Scientist: The surface this nanobody covers is a largely nonpolar stretch of helices, bordered by charged residues, a short loop and the C-terminal tail. It belongs to a glutathione transferase from Myxococcia.

The target sequence is: MAPDLTLYADSAWMSPWVFHALVALEEKQLAYKLETIPLPIAEPLRSQLADKAILGKVPLLIHDGVWITESLAISEYLAERFPTPGNPRLFPADLVERARARQVMSWLRTSLMALRNDRPTSGVFGHPTVRPLSDKAKADADELVRVASRLVAPGKTQMFAEWSIADADLALCLMRMVAGQDHMPEHLVQYALAQWDRRSIKRFLAHVPTTP

The starting nanobody is: QVQLQESGGGLVQPGSSLRLSCAASGFTFDEYHMHWVRQAPGKGPEWVSIITDDGSKTNYATSVKGRFSISRDNPSKTLYLQMNSLRPEDSAVYYCARGGGGPWLILFMIARGYRGQGTQVTVSS

A model of the two together, with the target as the first chain:
Amino acid sequence: MAPDLTLYADSAWMSPWVFHALVALEEKQLAYKLETIPLPIAEPLRSQLADKAILGKVPLLIHDGVWITESLAISEYLAERFPTPGNPRLFPADLVERARARQVMSWLRTSLMALRNDRPTSGVFGHPTVRPLSDKAKADADELVRVASRLVAPGKTQMFAEWSIADADLALCLMRMVAGQDHMPEHLVQYALAQWDRRSIKRFLAHVPTTP
Amino acid sequence: QVQLQESGGGLVQPGSSLRLSCAASGFTFDEYHMHWVRQAPGKGPEWVSIITDDGSKTNYATSVKGRFSISRDNPSKTLYLQMNSLRPEDSAVYYCARGGGGPWLILFMIARGYRGQGTQVTVSS
Repeated sequence: MAPDLTLYADSAWMSPWVFHALVALEEKQLAYKLETIPLPIAEPLRSQLADKAILGKVPLLIHDGVWITESLAISEYLAERFPTPGNPRLFPADLVERARARQVMSWLRTSLMALRNDRPTSGVFGHPTVRPLSDKAKADADELVRVASRLVAPGKTQMFAEWSIADADLALCLMRMVAGQDHMPEHLVQYALAQWDRRSIKRFLAHVPTTP
Repeated sequence: QVQLQESGGGLVQPGSSLRLSCAASGFTFDEYHMHWVRQAPGKGPEWVSIITDDGSKTNYATSVKGRFSISRDNPSKTLYLQMNSLRPEDSAVYYCARGGGGPWLILFMIARGYRGQGTQVTVSS
């Protein structure tokens, strides 16, 4: 019998963190049930979720009575619970590469706030905003380009020896700039597009509503 | 490799109807939403319509809503666009496209040359 896995997503399909969690499930080749919740999560549902998962947020993974929120906690749980060779790898096997992957994914969650505000994921998954970036968002965009260029060499479609879920997170952030028609090195556009051609990412994109 | 072949265009008078076809191969057709996009000379590509993978939901650009109808036949891996009450402003090359993102990404990819040959529709009196 397949594992009893359920993922709760936002009903609008705009969350970059639901994106991460769903991509992790698809890359691990796991069967799961999918449920949606409109955001913001209303009371009493938010409190009921928090009673079981500590936090009343999406993404929320439920596995055999274990309730986990936070996208990185979900992907780390899936990687350890369903390890190689039984399921495909999510995180780099090499210790230093794995530390770098976590560094990048943590940075993307805690930084670049002006860029993320000016270029929301609703522009990536729905209707782009093409207004000029604010000065703070330009500085964030420059930093994103600098960091991505250090991690992804021209002609490469992944940061490390093998693909990792950090590639999905970095690509989504770069796609904010692609959708916004912001200037960036062509090899980073090609890197982001290569990620968007992955089956796992296409599976997420198929859930995005056909109407805005 | 993904292949999409559009057909059914032609030269017609205003008010006429045309039915476009798109033959798909090289991918699992029934797993993907499908789109129609058009491009008039000297203009950027314009999104026209979407149909979901199972055909259950459709949507249209405001400029064609009520006049155009998208459909698909998953067994034959074919996408259709029924175009009624055609106007001169509908004149364009029409492309079909496999889904995998919102309309903006489809337009971005078409503009960069990721497309088939398309089929020419010309509406002229």

Colleague: Numbering runs sequentially along each chain, without an antibody scheme. Every structure and change in binding here is predicted, not measured.

Scientist: What does Tyr32→Ala + Gly102→Ala + Arg112→Ser do to the binder? Tyr32 in CDR1 grazes target Lys202. In CDR3, Gly102 grazes target Phe125, and Arg112 forms a salt bridge with target Glu186.

Colleague: It is predicted to be neutral, so the starting design remains the incumbent. Ala102 rests against target Gly126 and binder Leu105 reaches target Met175, while Ala32 and Ser112 make no lasting contact. The salt bridge may be dispensable, or the new packing may offset its loss.

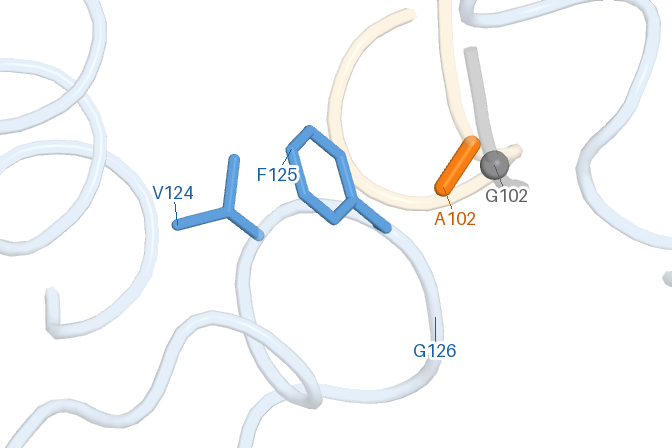
Gly102→Ala near target Val124, Phe125 and Gly126, with the old residue gray, the new one orange and the target's residues blue. Only one of the repeated predictions is pictured each time, with dashes for its possible hydrogen bonds; the discussion ignores those that don't recur across predictions.

Scientist: And Ile50→Thr + Trp104→Val + Leu105→Ile? Ile50 in CDR2 touches target Thr210. In CDR3, Leu105 meets target Trp196, while Trp104 lies among target Val124, Pro128, Met175, Val178 and Ala179, hydrogen-bonding to the backbone of Gly123 and Val124.

Colleague: Predicted affinity falls sharply, and no reliable binding pose emerges. Valine has neither the indole's broad surface nor its hydrogen-bond donor, a plausible cause, though the other mutations may contribute.

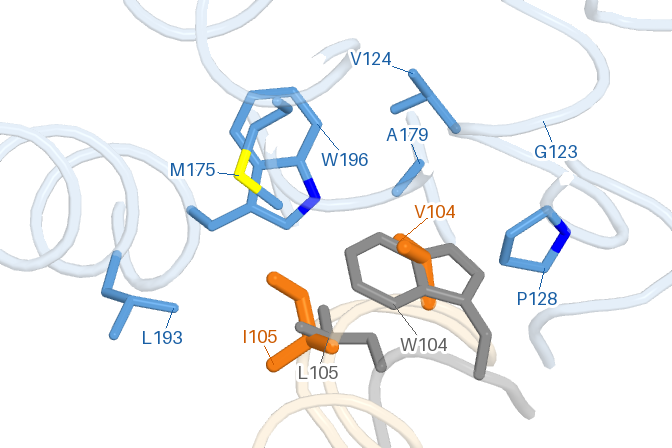
Trp104→Val + Leu105→Ile near target Val124, Pro128, Met175 and Trp196.

Scientist: What about Ile50→Thr + Trp104→Phe + Arg112→Ile, changing the contacts with target Thr210, that same pocket and Glu186?

Colleague: This variant is predicted to bind far worse and cannot be placed with confidence. Phenylalanine is smaller than tryptophan and lacks its ring NH, so aromatic character alone may be insufficient. Both this variant and the previous one carry Thr50, however.

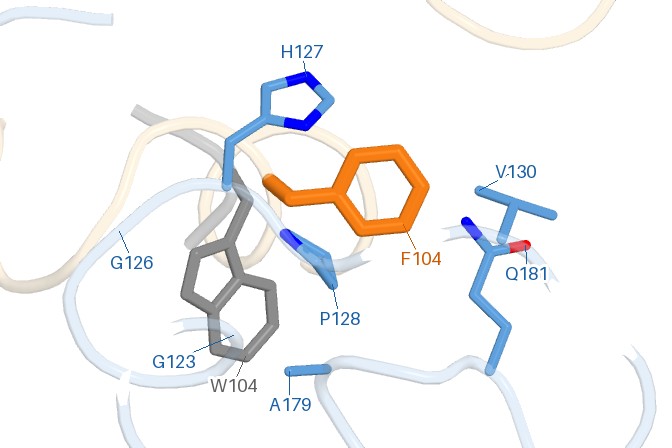
Trp104→Phe near target Gly123, His127, Pro128 and Ala179.

Scientist: Take Gly101→Pro + Gly102→Leu + Phe108→Tyr, all in CDR3. The glycines skim target Leu205 and Phe125 respectively, and Phe108 lies against target Val178, Val189 and Leu193.

Colleague: Computed binding goes up, making this the incumbent. Pro101 now presses on target Leu205, Leu102 on target Phe125, and binder Leu105 on target Met175. Tyr108 keeps the two valine contacts. Replacing the glycines probably buries more nonpolar surface and stiffens the loop.

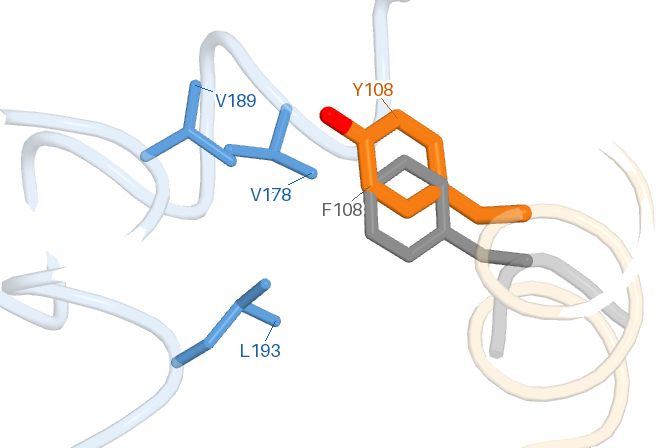
Phe108→Tyr near target Val178, Val189 and Leu193.

Scientist: How does Leu102→Asp + Leu105→Ile + Met109→Trp fare? Leu102 covers target Phe125, Leu105 touches target Met175 and Trp196, and Met109, also in CDR3, meets target Leu193.

Colleague: It underperforms badly in silico, with no dependable pose. Burying aspartate against a nonpolar ring is costly, and tryptophan may crowd the helix, but the effects cannot be separated.

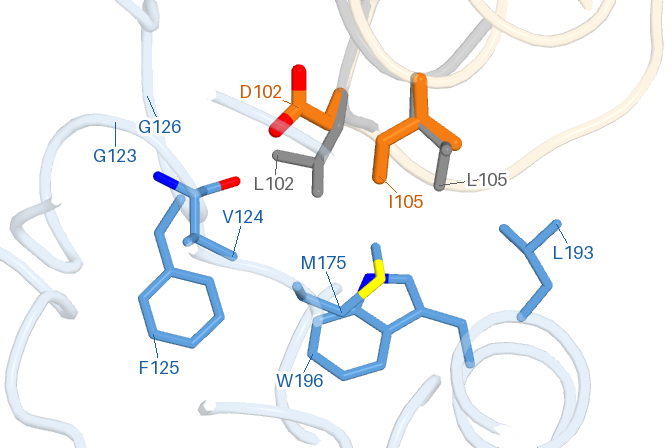
Leu102→Asp + Leu105→Ile, overlaid on the earlier design's pose, near target Phe125, Met175 and Trp196.

Scientist: And Trp104→Ile + Leu105→Gly? Trp104 occupies the pocket by target Val124, with Leu105 alongside on target Met175 and Trp196.

Colleague: The pair is predicted to be strongly deleterious. No convincing complex forms, probably because the mutations remove considerable nonpolar bulk along with the indole's hydrogen bonding.

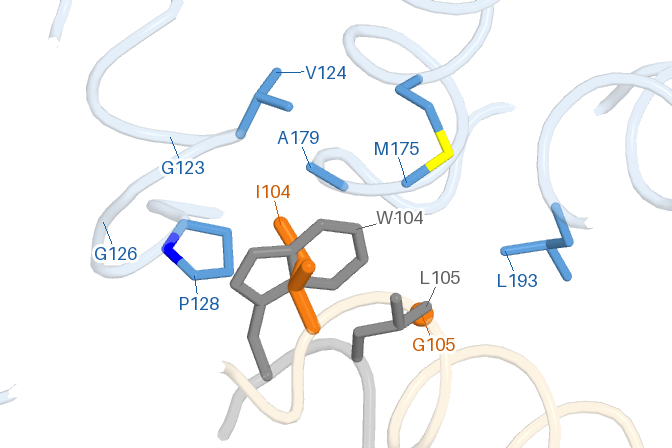
Trp104→Ile + Leu105→Gly near target Val124, Pro128, Met175 and Leu193.

Scientist: What of Ile106→Val + Arg112→Leu? Ile106 in CDR3 has no regular partner, and Arg112 pairs with target Glu186.

Colleague: Predicted affinity is about unchanged, and the incumbent stays. Neither new residue holds a contact, and binder Tyr114 loses its hydrogen bond to target Gln190. These polar links seem to add little, perhaps because water competes for them.

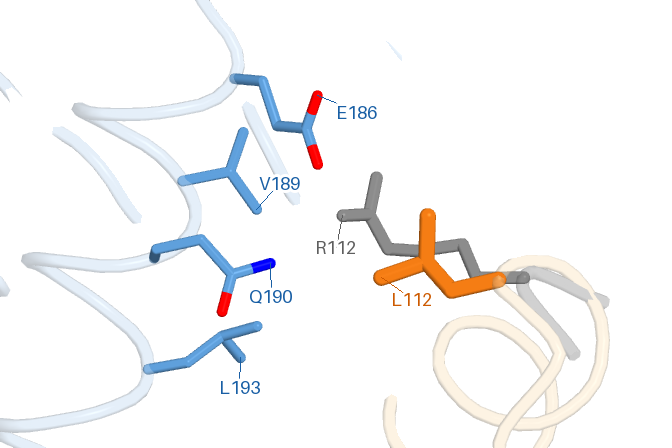
Arg112→Leu near target Glu186, Val189, Gln190 and Leu193.

Scientist: Consider Tyr108→Phe + Ile110→Val + Arg112→Leu. Tyr108 sits on target Val178 and Val189, Ile110 in CDR3 has no stable contact, and Arg112 has its salt bridge.

Colleague: Computed binding stays about level, so none is kept. Phe108 touches both valines, Val110 remains unengaged, and Leu112 brushes target Gln190 and Leu193. The hydroxyl at 108 looks unimportant, suggesting that the earlier gain comes from replacing the glycines.

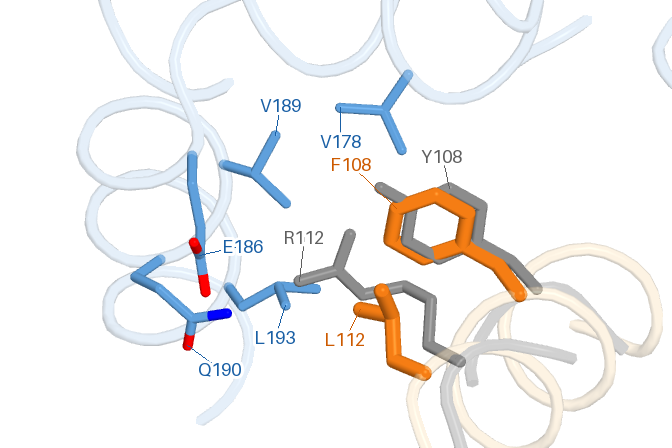
Tyr108→Phe + Arg112→Leu near target Val178, Glu186, Val189 and Leu193.

Scientist: What happens with Glu31→Lys + Ile50→Arg + Met109→Ala? Glu31 in CDR1 just reaches target Lys202, Ile50 lies on target Thr210, and Met109 on target Leu193.

Colleague: Predicted affinity falls steeply. None of the replacements keeps a contact, although binder Leu105 picks up target Leu193 and binder Tyr114 hydrogen-bonds to target Glu186. Lost packing probably matters, and Lys31 may also be repelled by target Lys202.

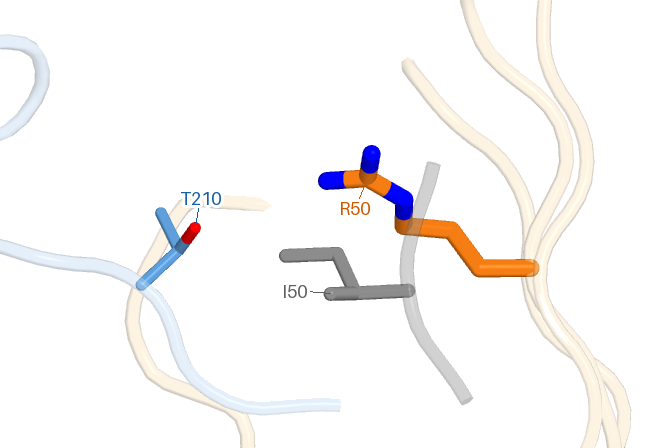
Ile50→Arg near target Thr210.

Scientist: And His33→Tyr + Met109→Leu + Arg112→Tyr? His33 in CDR1 has no firm contact, while Met109 and Arg112 meet target Leu193 and Glu186.

Colleague: The variant is predicted to bind worse. Tyr33 grazes target Ala206, Leu109 keeps target Leu193, joined by binder Leu105, and Tyr112 leans on target Glu186. Setting a bulky neutral ring against that charge may be the cost, since simply losing the salt bridge appears tolerable.

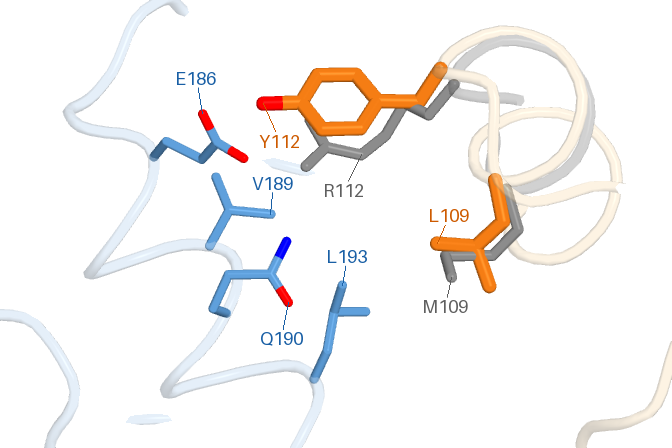
Met109→Leu + Arg112→Tyr near target Glu186, Gln190 and Leu193.

Scientist: How about His33→Tyr + Asp53→Thr? Neither His33 nor Asp53, in CDR2, consistently touches the target.

Colleague: It outperforms the incumbent in silico and replaces it. Tyr33 lightly touches target Ala206, Thr211 and Pro212, while Thr53 has no partner. Binder Ile50, Lys57 and Asn59 take over target Pro212 from binder Trp47. Ile50 leaves target Thr210, and binder Leu105 leaves target Trp196. The tail may settle more favorably, but the contacts offer no clear explanation.

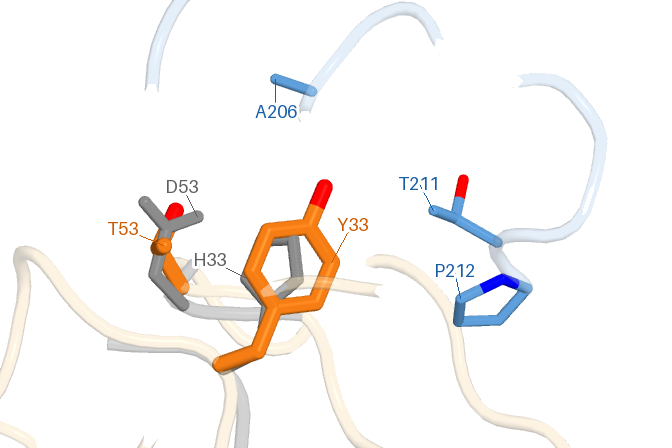
His33→Tyr + Asp53→Thr with target Ala206, Thr211 and Pro212.

Scientist: What does Thr58→Ile + Pro103→Tyr + Met109→Leu do? Thr58 in CDR2 skims target Pro212, Pro103 in CDR3 has no lasting contact, and Met109 rests on target Leu193.

Colleague: Predicted affinity rises, and all three are carried forward. Tyr103 hydrogen-bonds to target His127 and lies against target Pro212. Ile58 is unengaged, and Leu109 retains target Leu193. The tail shifts again, putting target Thr210 against binder Tyr33 and Ile50, and target Pro212 back against binder Trp47. Tyr103 bridging the target's loop and tail is the likeliest reason, though it is not isolated.

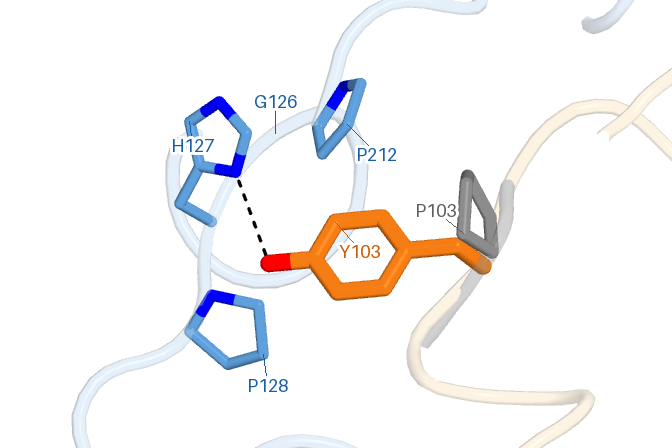
Pro103→Tyr near target Gly126, His127, Pro128 and Pro212.

Scientist: And Thr53→Ser + Leu102→Gln + Tyr103→Asn? Thr53 has no partner, Leu102 now touches target Phe125, Trp196 and Leu205, and Tyr103 makes that bridge.

Colleague: Computed binding goes down. Gln102 keeps target Leu205 and hydrogen-bonds to target Trp196 and the Val124 backbone, but Ser53 and Asn103 hold nothing, and binder Pro101 loses target Val208. The new hydrogen bonds apparently do not repay the lost bridge and nonpolar packing.

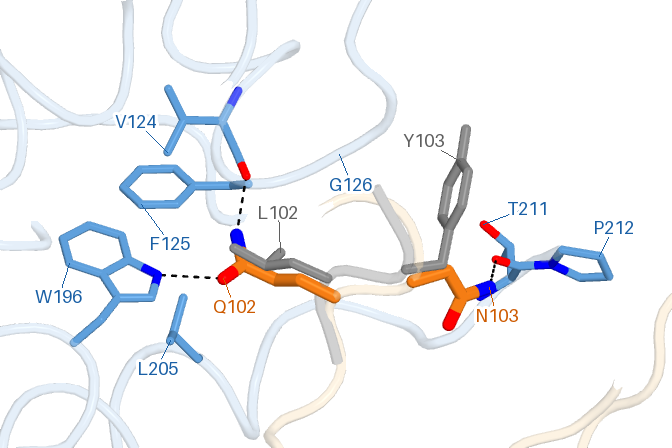
Leu102→Gln + Tyr103→Asn near target Val124, Phe125, Trp196 and Pro212.

Scientist: Take Tyr33→His + Leu102→Gly + Tyr103→Gly. Tyr33 sits on target Thr210, Leu102 on the patch around target Phe125, and Tyr103 between target His127 and Pro212.

Colleague: That is predicted to bind much worse. Neither glycine keeps a contact, and His33 moves to target Ala206. Gains elsewhere, including a salt bridge from binder Arg98 to target Asp197, do not compensate. The glycines probably leave the patch uncovered and loosen CDR3.

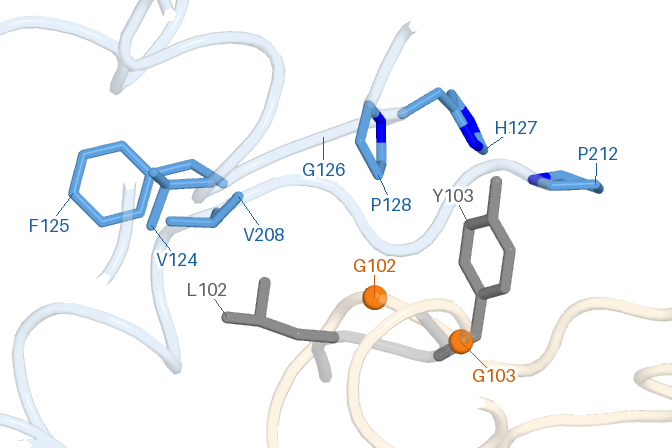
Leu102→Gly + Tyr103→Gly near target Phe125, His127 and Pro212.

Scientist: What about Tyr32→Arg + Leu105→Ile + Arg112→Tyr? Tyr32 now touches and hydrogen-bonds to target Asp197, Leu105 lies on target Leu193, and Arg112 pairs with target Glu186.

Colleague: The combination is predicted to be highly deleterious. Arg32 forms a salt bridge with target Asp197 but sits near the target's positive Lys202. Ile105 shifts to target Trp196, Tyr112 disengages, and binder Leu109 and Tyr114 lose target Leu193 and Gln190. Charge repulsion, isoleucine's branching near the backbone and the ring at 112 could each disturb the fit.

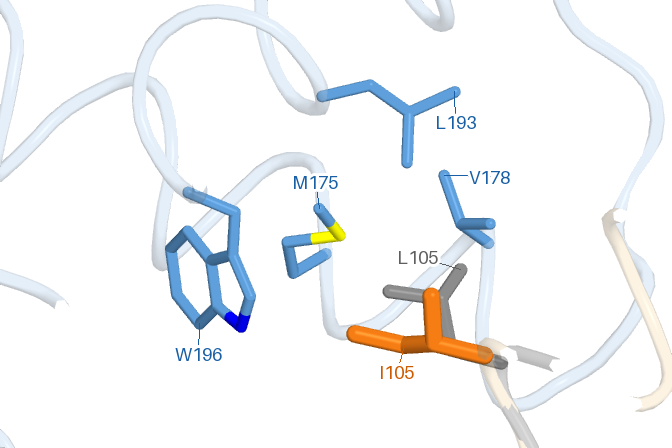
Leu105→Ile near target Met175, Val178, Leu193 and Trp196.

Scientist: And Pro101→Trp + Trp104→Ile? Pro101 contacts target Leu205 and Val208, while Trp104 fills its pocket and hydrogen-bonds to the backbone of target Val124.

Colleague: Computed binding goes down sharply, leaving no trustworthy pose. Isoleucine probably cannot stand in for the indole, and a tryptophan at 101 may add crowding.

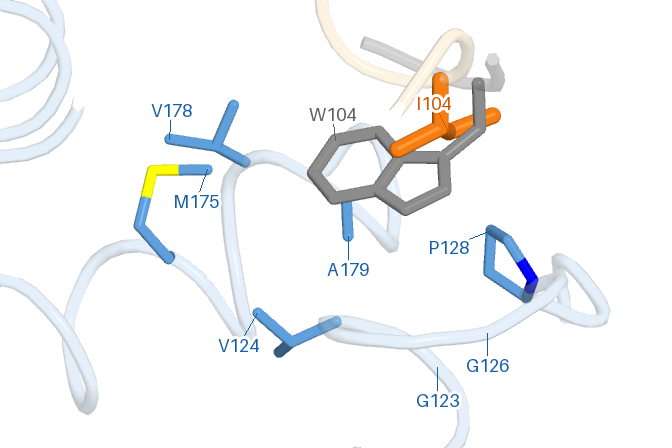
Trp104→Ile near target Val124, Pro128, Val178 and Ala179.

Scientist: Which design comes out best overall?

Colleague: The incumbent, carrying His33→Tyr + Asp53→Thr + Thr58→Ile + Gly101→Pro + Gly102→Leu + Pro103→Tyr + Phe108→Tyr + Met109→Leu. It is predicted to bind far better than the start, with a confidently modelled interface.

Its sequence is: QVQLQESGGGLVQPGSSLRLSCAASGFTFDEYYMHWVRQAPGKGPEWVSIITTDGSKINYATSVKGRFSISRDNPSKTLYLQMNSLRPEDSAVYYCARGGPLYWLILYLIARGYRGQGTQVTVSS

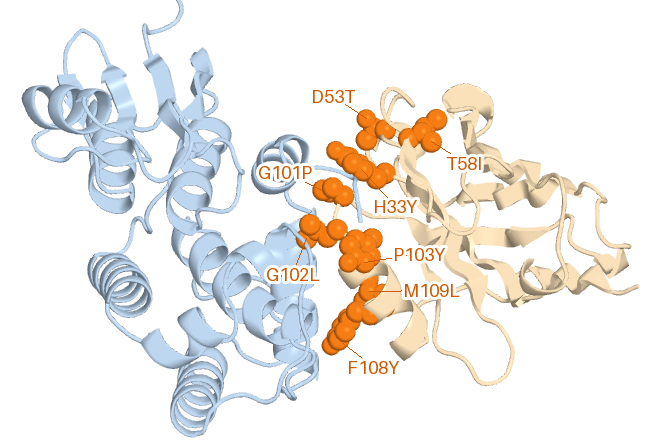
The whole final complex, with the target pale blue, the binder pale orange and side chains that differ from the start as orange spheres.

Scientist: So what does this target want from a binder?

Colleague: The predictions favor a CDR3 that covers the nonpolar surface with well-fitted side chains. Binder Trp104 appears central, filling the pocket of target Val124, Pro128, Val178 and Ala179 while donating a hydrogen bond to the backbone. Beside it, they favor proline at 101 against target Leu205, leucine at 102 against target Phe125 and Trp196, and tyrosine at 103 spanning target His127 and Pro212.

Along the helices, they favor leucine at 105 and leucine or methionine at 109 on target Leu193, with phenylalanine or tyrosine at 108 on target Val178 and Val189. Binder Tyr33, Trp47, Ile50 and Asn59 hold the target's tail. The salt bridge from binder Arg112 looks optional, though both variants with tyrosine there underperform in silico.

The predictions argue against replacing Trp104, putting isoleucine or glycine at 105, using glycine or polar residues at 102, shrinking Tyr103, stripping the packing at 50 and 109, or adding positive charge near target Lys202. Each of these warnings is an inference from mutations made in combination.